The nanobody in this run covered a surface of an SCP domain-containing protein from Coemansia made of a largely hydrophobic helical patch, a short loop and the exposed edge of a strand.

Target sequence: MNKLAQDHSNHQSAIKTMTHDDTKPLGDRVTACGIRWGGIAENVAYNSKTVAQAIQAWTNSPGHYQNMIGDYEIVGFGETNLYWTQDFARYL

Starting nanobody (VHH): QVQLVESGGALVQPGGSLRLSCAASGFISSFGVVRWYRQAPGKEREWVAGMIVLTGATSYEDSVKGRFTISRDDARNTVYLQMNSLKPEDTAVYYCNVLLQRSYWGQGTQVTVSS

Here is the predicted structure of the unmutated complex.
């Protein structure tokens, strides 16, 4: 999951845009990691200076908070040029 | 590597209180989430409560909100579930869980609420 999240942060940095969009949908990207998933979610942020600041920002955002507190079993983090990604999955 | 051991499960009367403990034997990153689950006989395991370690923000399943409180003691590397106003419906095996890059589970502790 960390490699997946880091690859998405690299993508956001390359296009200089905070986005959930990538070359493929999140579900396909998680499947490509060899994970059979029953649920997935993603948080993105731009311009937090540390992991702690990104987590605090996500905690203060209801949708992002729901992803963090939700019933997921694995999580990955990535960061490039202040483009943060957090990816979640639950096994099928 | 984190190992989790729950304790404090007991038989209590309706309206009673219990505090469950979850002792961790490994590092719990401040970027993790600590959670309690429960499983009643013949039912699927259900999420009960969770806490974002870094921020202390908590959430509860609707049927326990206002009665249960998740908390953490960093010095003792221990997570707690304070359960008040217990009902027969709260009878279950309670599991501690920590989500870091993956989930770590305890073995569970039995809580029985019966007159």
């Amino acid at each position: 999951m960390n490699k997946l999240a880091q690859d998405h942060s690299n993508h956001q940095s390359a296009i200089k845009t905070m986005t959930h969009d990538d070359t493929k949908p999140l579900g396909d990207r998680v499947t490509a990691c060899g994970i059979r998933w029953g649920g997935i979610a993603e948080n993105v942020a731009y311009n937090s200076k540390t992991v702690a600041q990104a987590i605090q920002a996500w905690t203060n955002s209801p949708g992002h908070y729901q992803n963090m507190i939700g019933d997921y079993e694995i999580v990955g983090f990535g960061e490039t040029n202040l483009y943060w990604t957090q990816d979640f999955a639950r096994y099928l | 590597q984190v190992q989790l051991v729950e304790s404090g499960g007991a038989l209590v009367q309706p309206g009673g209180s219990l505090r469950l403990s979850c002792a961790a034997s490994g590092f719990i990153s401040s970027f993790g989430v600590v959670r309690w689950y429960r499983q009643a006989p013949g039912k699927e395991r259900e999420w009960v409560a969770g806490m974002i370690v870094l921020t202390g923000a908590t959430s509860y399943e609707d049927s326990v909100k206002g009665r249960f409180t998740i908390s953490r003691d960093d010095a003792r590397n221990t997570v707690y579930l304070q359960m008040n106003s217990l009902k027969p419906e709260d009878t279950a095996v309670y599991y501690c869980n920590v989500l870091l890059q993956r989930s770590y589970w305890g073995q569970g502790t039995q809580v029985t609420v019966s007159s």

Every structure and binding effect described here was computed, and none was measured in the laboratory. Numbering is sequential along each chain and follows no antibody scheme.

At the start, the binder's F31 and CDR2 lay on the helical patch, from target V51 to I69. Binder R35 and Y37 held the loop, target G70 to Y72, and CDR3 ran along the strand, target E73 to V75. Each design was built on the best one so far, called the template, and compared with it.

## Design 1: L54F

Checked in silico, L54F looked like a large downgrade. The leucine, in CDR2, had rested on the target's helical residues A52 and I55, whereas the phenylalanine version could not be placed on the target with confidence. The ring may have been too bulky and rigid for that spot.

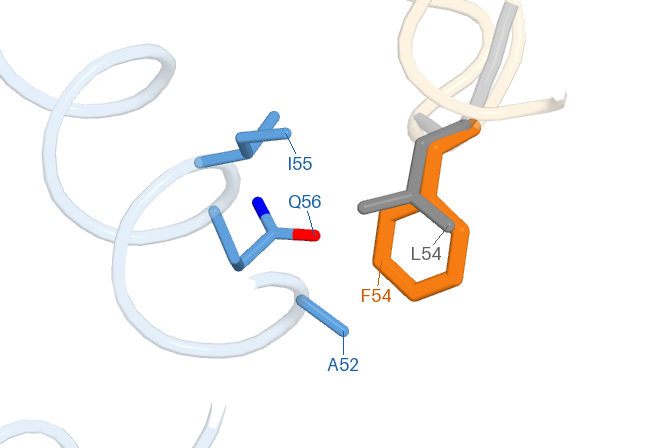
L54F beside target A52, I55 and Q56, with the old side chain gray, the new one orange and target residues blue. Dashes in these pictures mark polar contacts in a single prediction; the description keeps to bonds found in a majority of the models.

## Design 2: S103A

Given S103A, the model expected essentially unaltered binding, and the serine stayed. Alanine preserved this CDR3 position's main-chain hydrogen bond with target E73 but lost the hydroxyl's bond to the same backbone, while binder L99 lost contact with target I74. Neither lost contact seemed to be worth much.

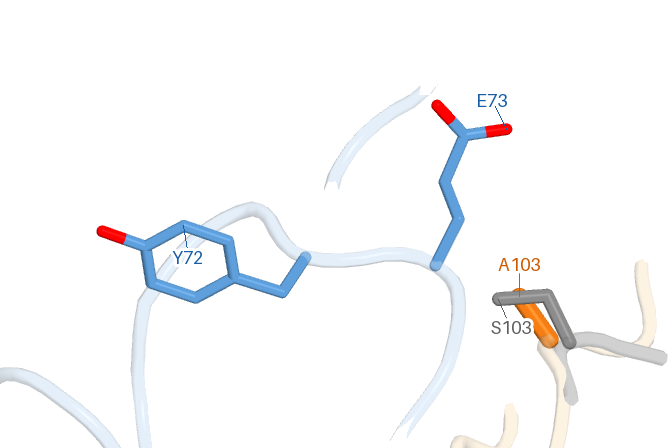
S103A with target Y72 and E73.

## Design 3: L54R

Carrying L54R, the binder was predicted to bind far worse than the template. Leucine's packing on target A52 and I55 gave way to no reliable arrangement at all. Those nonpolar side chains offer a charged group no partner, which probably made arginine costly.

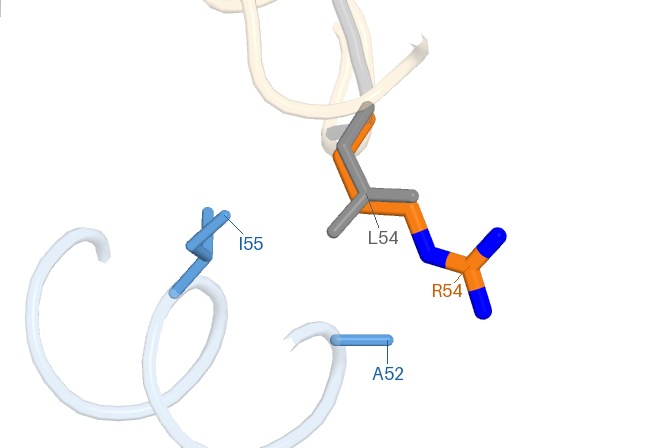
L54R next to target A52 and I55.

## Design 4: L100F

L100F came out of the calculation as an upgrade and entered the template. This CDR3 leucine had only grazed target V75, and the phenylalanine made no consistent contact with the target, so the contacts did not explain the gain. The ring may have steadied the binder's own loop, but that is conjecture.

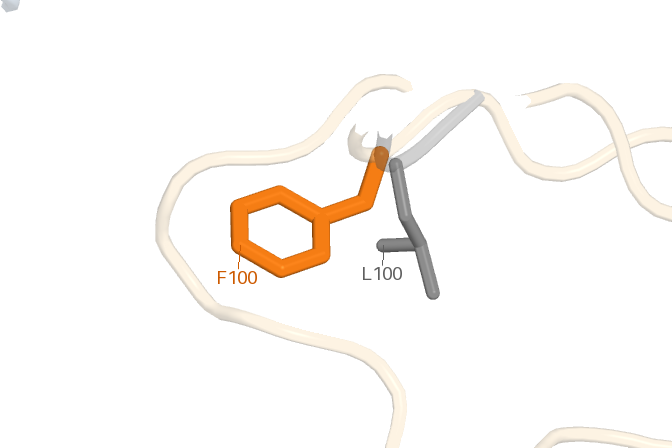
L100F, with no target residue near enough to be drawn.

## Design 5: Q101W

With Q101W, the model expected weaker binding, so the glutamine was retained. Both residues made a main-chain hydrogen bond from CDR3 to target V75, and tryptophan also leaned on target N2. The added contact brought no net benefit, perhaps because a large hydrophobic group was poorly suited to the position.

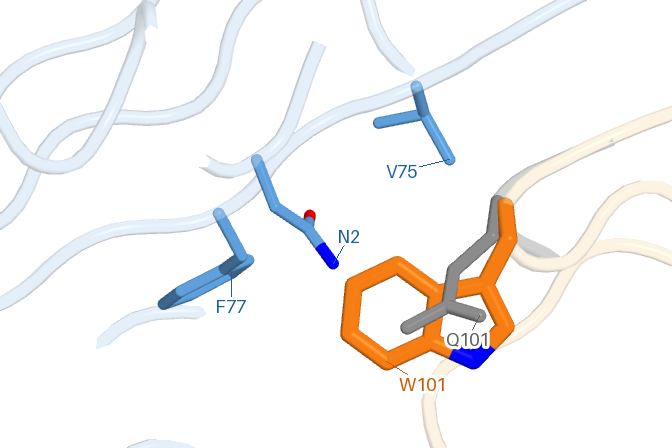
Q101W among target N2, V75 and F77.

## Design 6: I52Q+S103R

The binder carrying I52Q+S103R fell far below the template in predicted binding. I52, in CDR2, had nestled against target Y65, M68 and I69, and S103 had bonded to the backbone of target E73. After the edits, the binder's placement was uncertain. A polar amide in that hydrophobic cluster was a plausible cause, but the arginine could not be cleared.

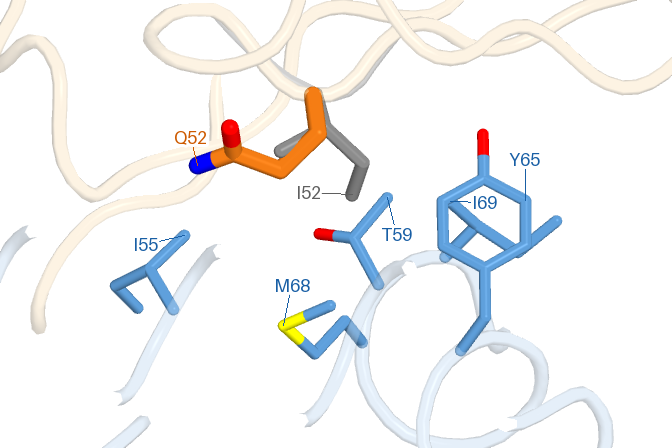
I52Q with target I55, T59, Y65, M68 and I69.

## Design 7: L54I

In silico, L54I registered as a large downgrade. The model could no longer settle on a complex, where leucine had sat on target A52 and I55. Isoleucine matches leucine in size and hydrophobicity but branches closer to the backbone. Taken with phenylalanine and arginine, this suggested a need for leucine's particular shape.

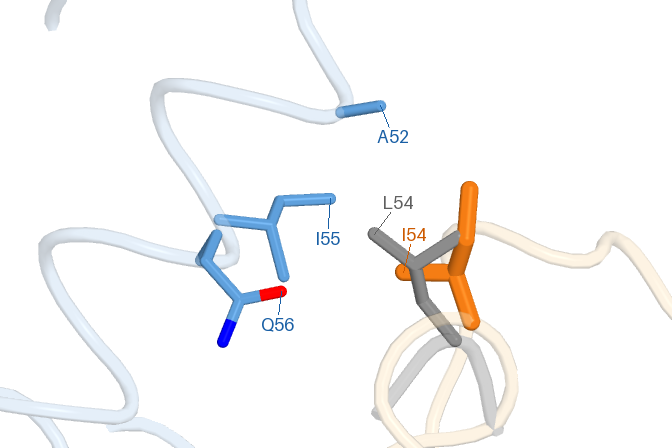
L54I near target A52, I55 and Q56.

## Design 8: L99I

Given L99I, the model anticipated greatly diminished binding. The CDR3 leucine had lain across target E73, I74 and V75, and its isomer yielded no trustworthy complex. A branch at the beta carbon may have spoiled the close fit against the strand that the neighbouring main-chain bonds required.

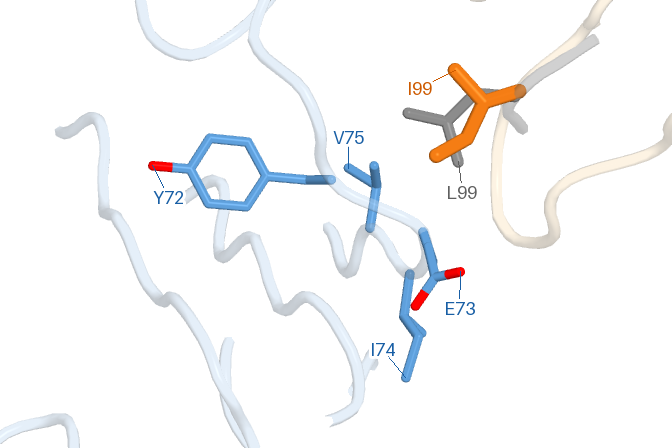
L99I against target Y72, E73, I74 and V75.

## Design 9: L99I+S103N

With L99I+S103N, the binder was predicted to bind far more weakly than the template. The original pair had packed and hydrogen-bonded along the target strand, while the edited binder found no dependable position. L99I had done as much alone, so asparagine offered no rescue, and its own effect remained unknown.

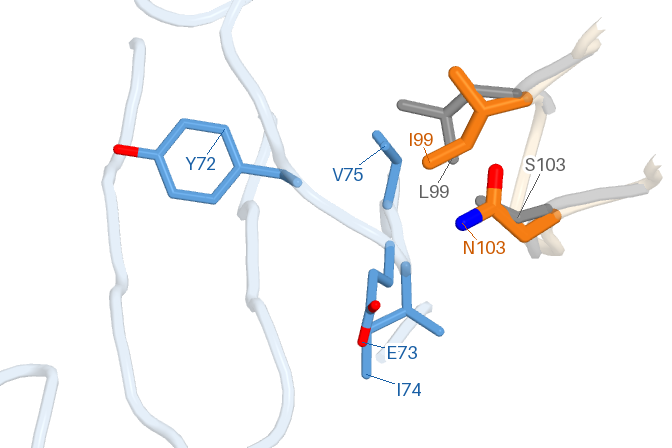
L99I+S103N alongside target Y72, E73, I74 and V75.

## Design 10: R35S

The computed verdict on R35S was a large downgrade. The arginine had reached from CDR1 to the backbone of target G70 and Y72, and without it the docking became uncertain. Arginine can donate hydrogen bonds to several carbonyls at once, and serine was presumably too short to reach that loop.

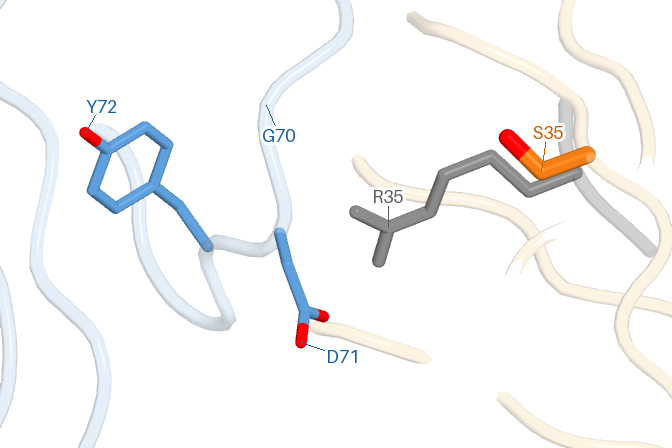
R35S facing target G70, D71 and Y72.

## Design 11: I52F

For I52F, the model expected much poorer binding. Isoleucine's fit against target Y65, M68 and I69 was replaced by no well-defined complex. Phenylalanine is also hydrophobic, so the likelier problem was fitting a broad, flat ring into the space of a compact side chain.

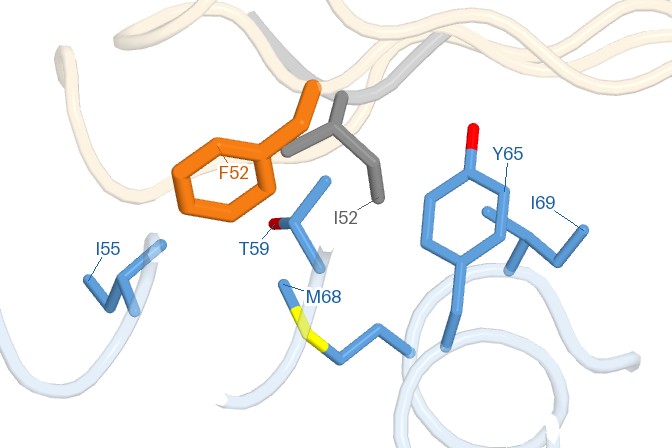
I52F amid target I55, T59, Y65, M68 and I69.

## Design 12: F31I

Carrying F31I, the binder was predicted to outperform the template, and it became the new one. The CDR1 phenylalanine had touched target V51, A52 and I55, whereas isoleucine kept V51 and I55. Since a contact was lost, the gain may have come from an easier fit of the smaller aliphatic group against the helix.

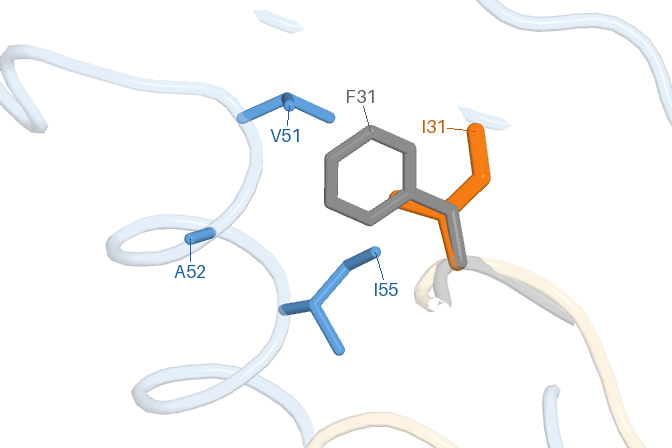
F31I over target V51, A52 and I55.

## Design 13: I31V+S103T

Checked computationally, I31V+S103T looked like a downgrade and was set aside. Valine still met target V51 and I55, though with less hydrophobic surface to offer. Threonine kept the main-chain bond with target E73 but lacked serine's additional bond. Alanine had lost that bond without evident cost, which made valine a suspect, but the edits were not tested separately.

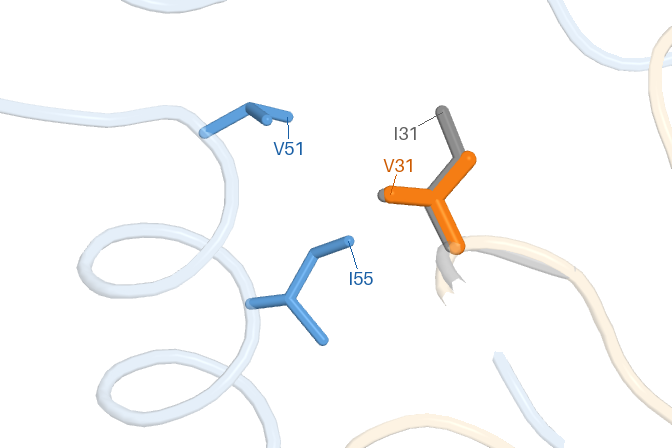
I31V with target V51 and I55.

## Design 14: I31F+V33P

Given I31F+V33P, the model expected binding to weaken. The restored phenylalanine lay on target V51 and I55, as isoleucine had, and proline only brushed target M68 and I69, as valine had. Undoing the favourable edit at binder position 31 could have been enough, although proline may also have strained CDR1.

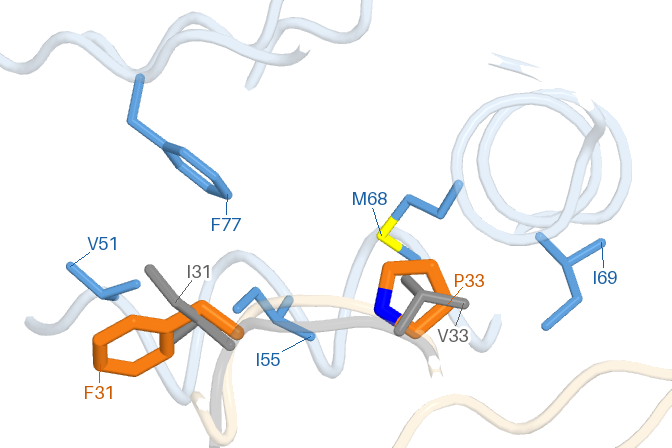
I31F+V33P with target V51, I55, M68, I69 and F77.

## Design 15: I52T

Bearing I52T, the binder was predicted to fall far short of the template. Where isoleucine had engaged target Y65, M68 and I69, threonine gave no credible placement. It keeps the beta branch but is smaller and polar. Together with the earlier variants, this implied that the site needed both hydrophobicity and the right size.

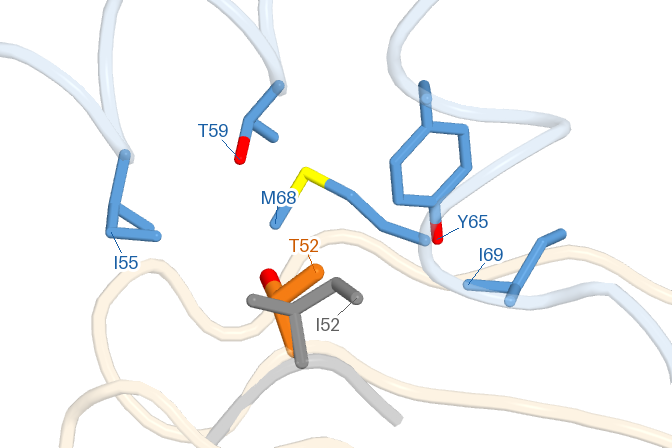
I52T surrounded by target I55, T59, Y65, M68 and I69.

## Design 16: Q101M

In the calculation, Q101M proved a downgrade. Methionine made the same main-chain bond with target V75 as glutamine, so the contacts gave no reason for the decline. As tryptophan had also fared worse, this position may have preferred a polar side chain.

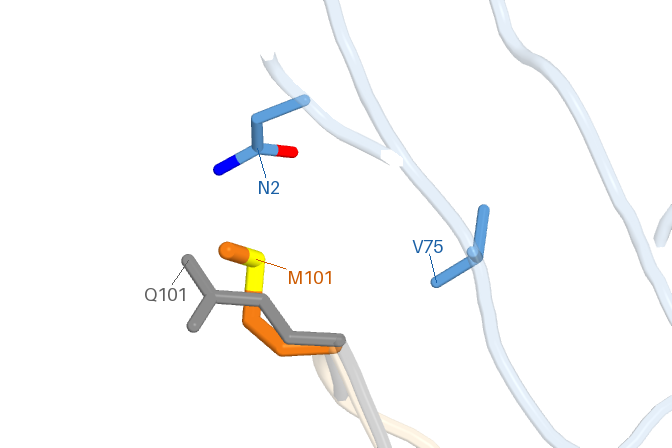
Q101M near target N2 and V75.

## Design 17: L99V+R102K

With L99V+R102K, the model foresaw sharply diminished binding. Valine retained target E73 but lost leucine's contacts with I74 and V75. Lysine, like the arginine before it, only skimmed target E73 and I74. The shorter, beta-branched valine was the likelier cause, in keeping with L99I, though lysine's share was not isolated.

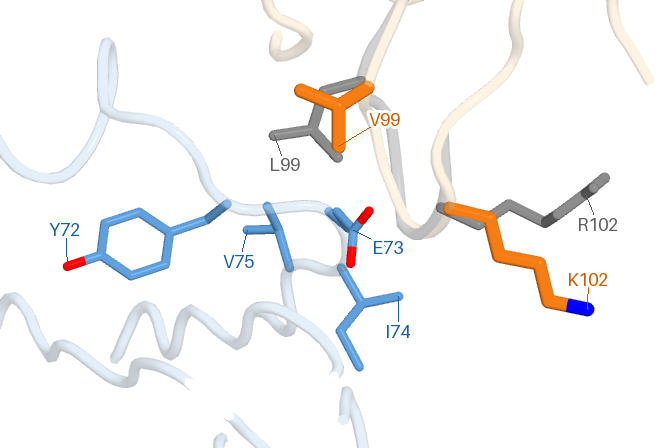
L99V+R102K along target Y72, E73, I74 and V75.

## Design 18: T58S+R102T

Carrying T58S+R102T, the binder was predicted to bind better than the template and replaced it. In CDR2, serine kept threonine's backbone hydrogen bond to target Y65. In CDR3, threonine settled against target I74, where arginine had hardly touched I74 or E73. That packing could have helped, and beta-branched residues favour extended backbones, but neither edit could be credited alone.

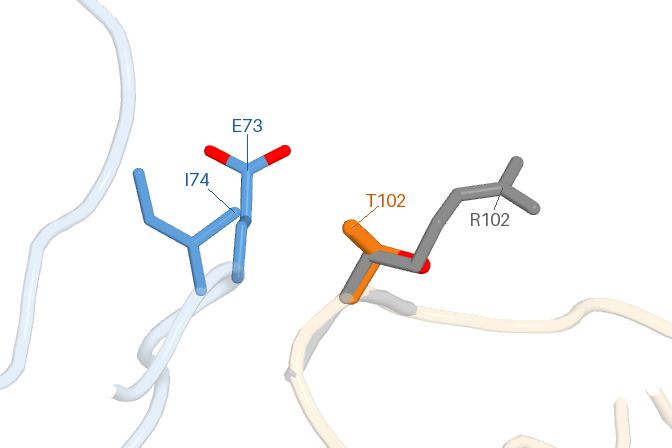
R102T beside target E73 and I74.

## The resulting binder

The best design overall was design 18, carrying F31I+T58S+L100F+R102T. It was predicted to bind far better than the starting nanobody, with a confidently modelled interface.

Final sequence: QVQLVESGGALVQPGGSLRLSCAASGFISSIGVVRWYRQAPGKEREWVAGMIVLTGASSYEDSVKGRFTISRDDARNTVYLQMNSLKPEDTAVYYCNVLFQTSYWGQGTQVTVSS

Nearly all the original contacts survived. In this model, binder I31 also reached target F77, and framework W47 hydrogen-bonded to the backbone of target I69.

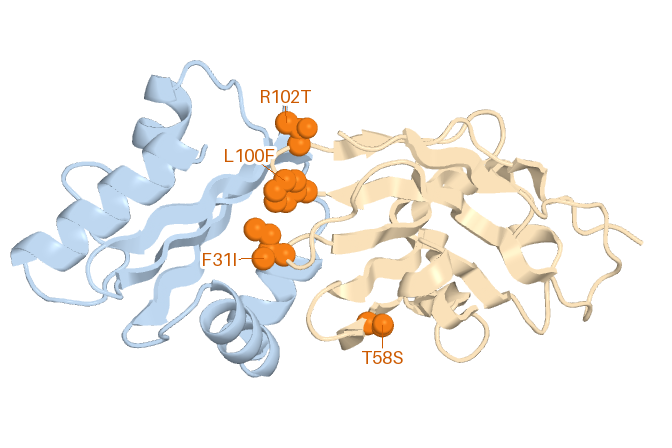
The whole final complex, with the target pale blue, the binder pale orange and side chains that differ from the start as orange spheres.

On the target's helical patch, the predictions favoured closely fitted aliphatic side chains from the binder: isoleucine at 31 on V51 and I55, isoleucine at 52 on Y65, M68 and I69, and leucine at 54 on A52 and I55. At the target's loop they favoured the long reach of binder R35 to the G70 and Y72 backbone. Binder Y37 on target D71 and binder S59 on target Y65 persisted but were never varied.

Along the target's strand, the predictions favoured binder L99 across E73 to V75, backed by main-chain hydrogen bonds from binder positions 101 and 103. Glutamine was preferred at 101, and serine or alanine served at 103. Phenylalanine at 100 helped without a steady target contact, while threonine at 102 and serine at 58 were supported only as a pair.

The changes to avoid, on these predictions, were aromatic or polar replacements at binder positions 52 and 54, beta-branched residues at 54 and 99, a short side chain at 35, and large hydrophobic ones at 101. Shape appeared to matter as much as chemistry, since even exchanging leucine for isoleucine could undo the modelled complex.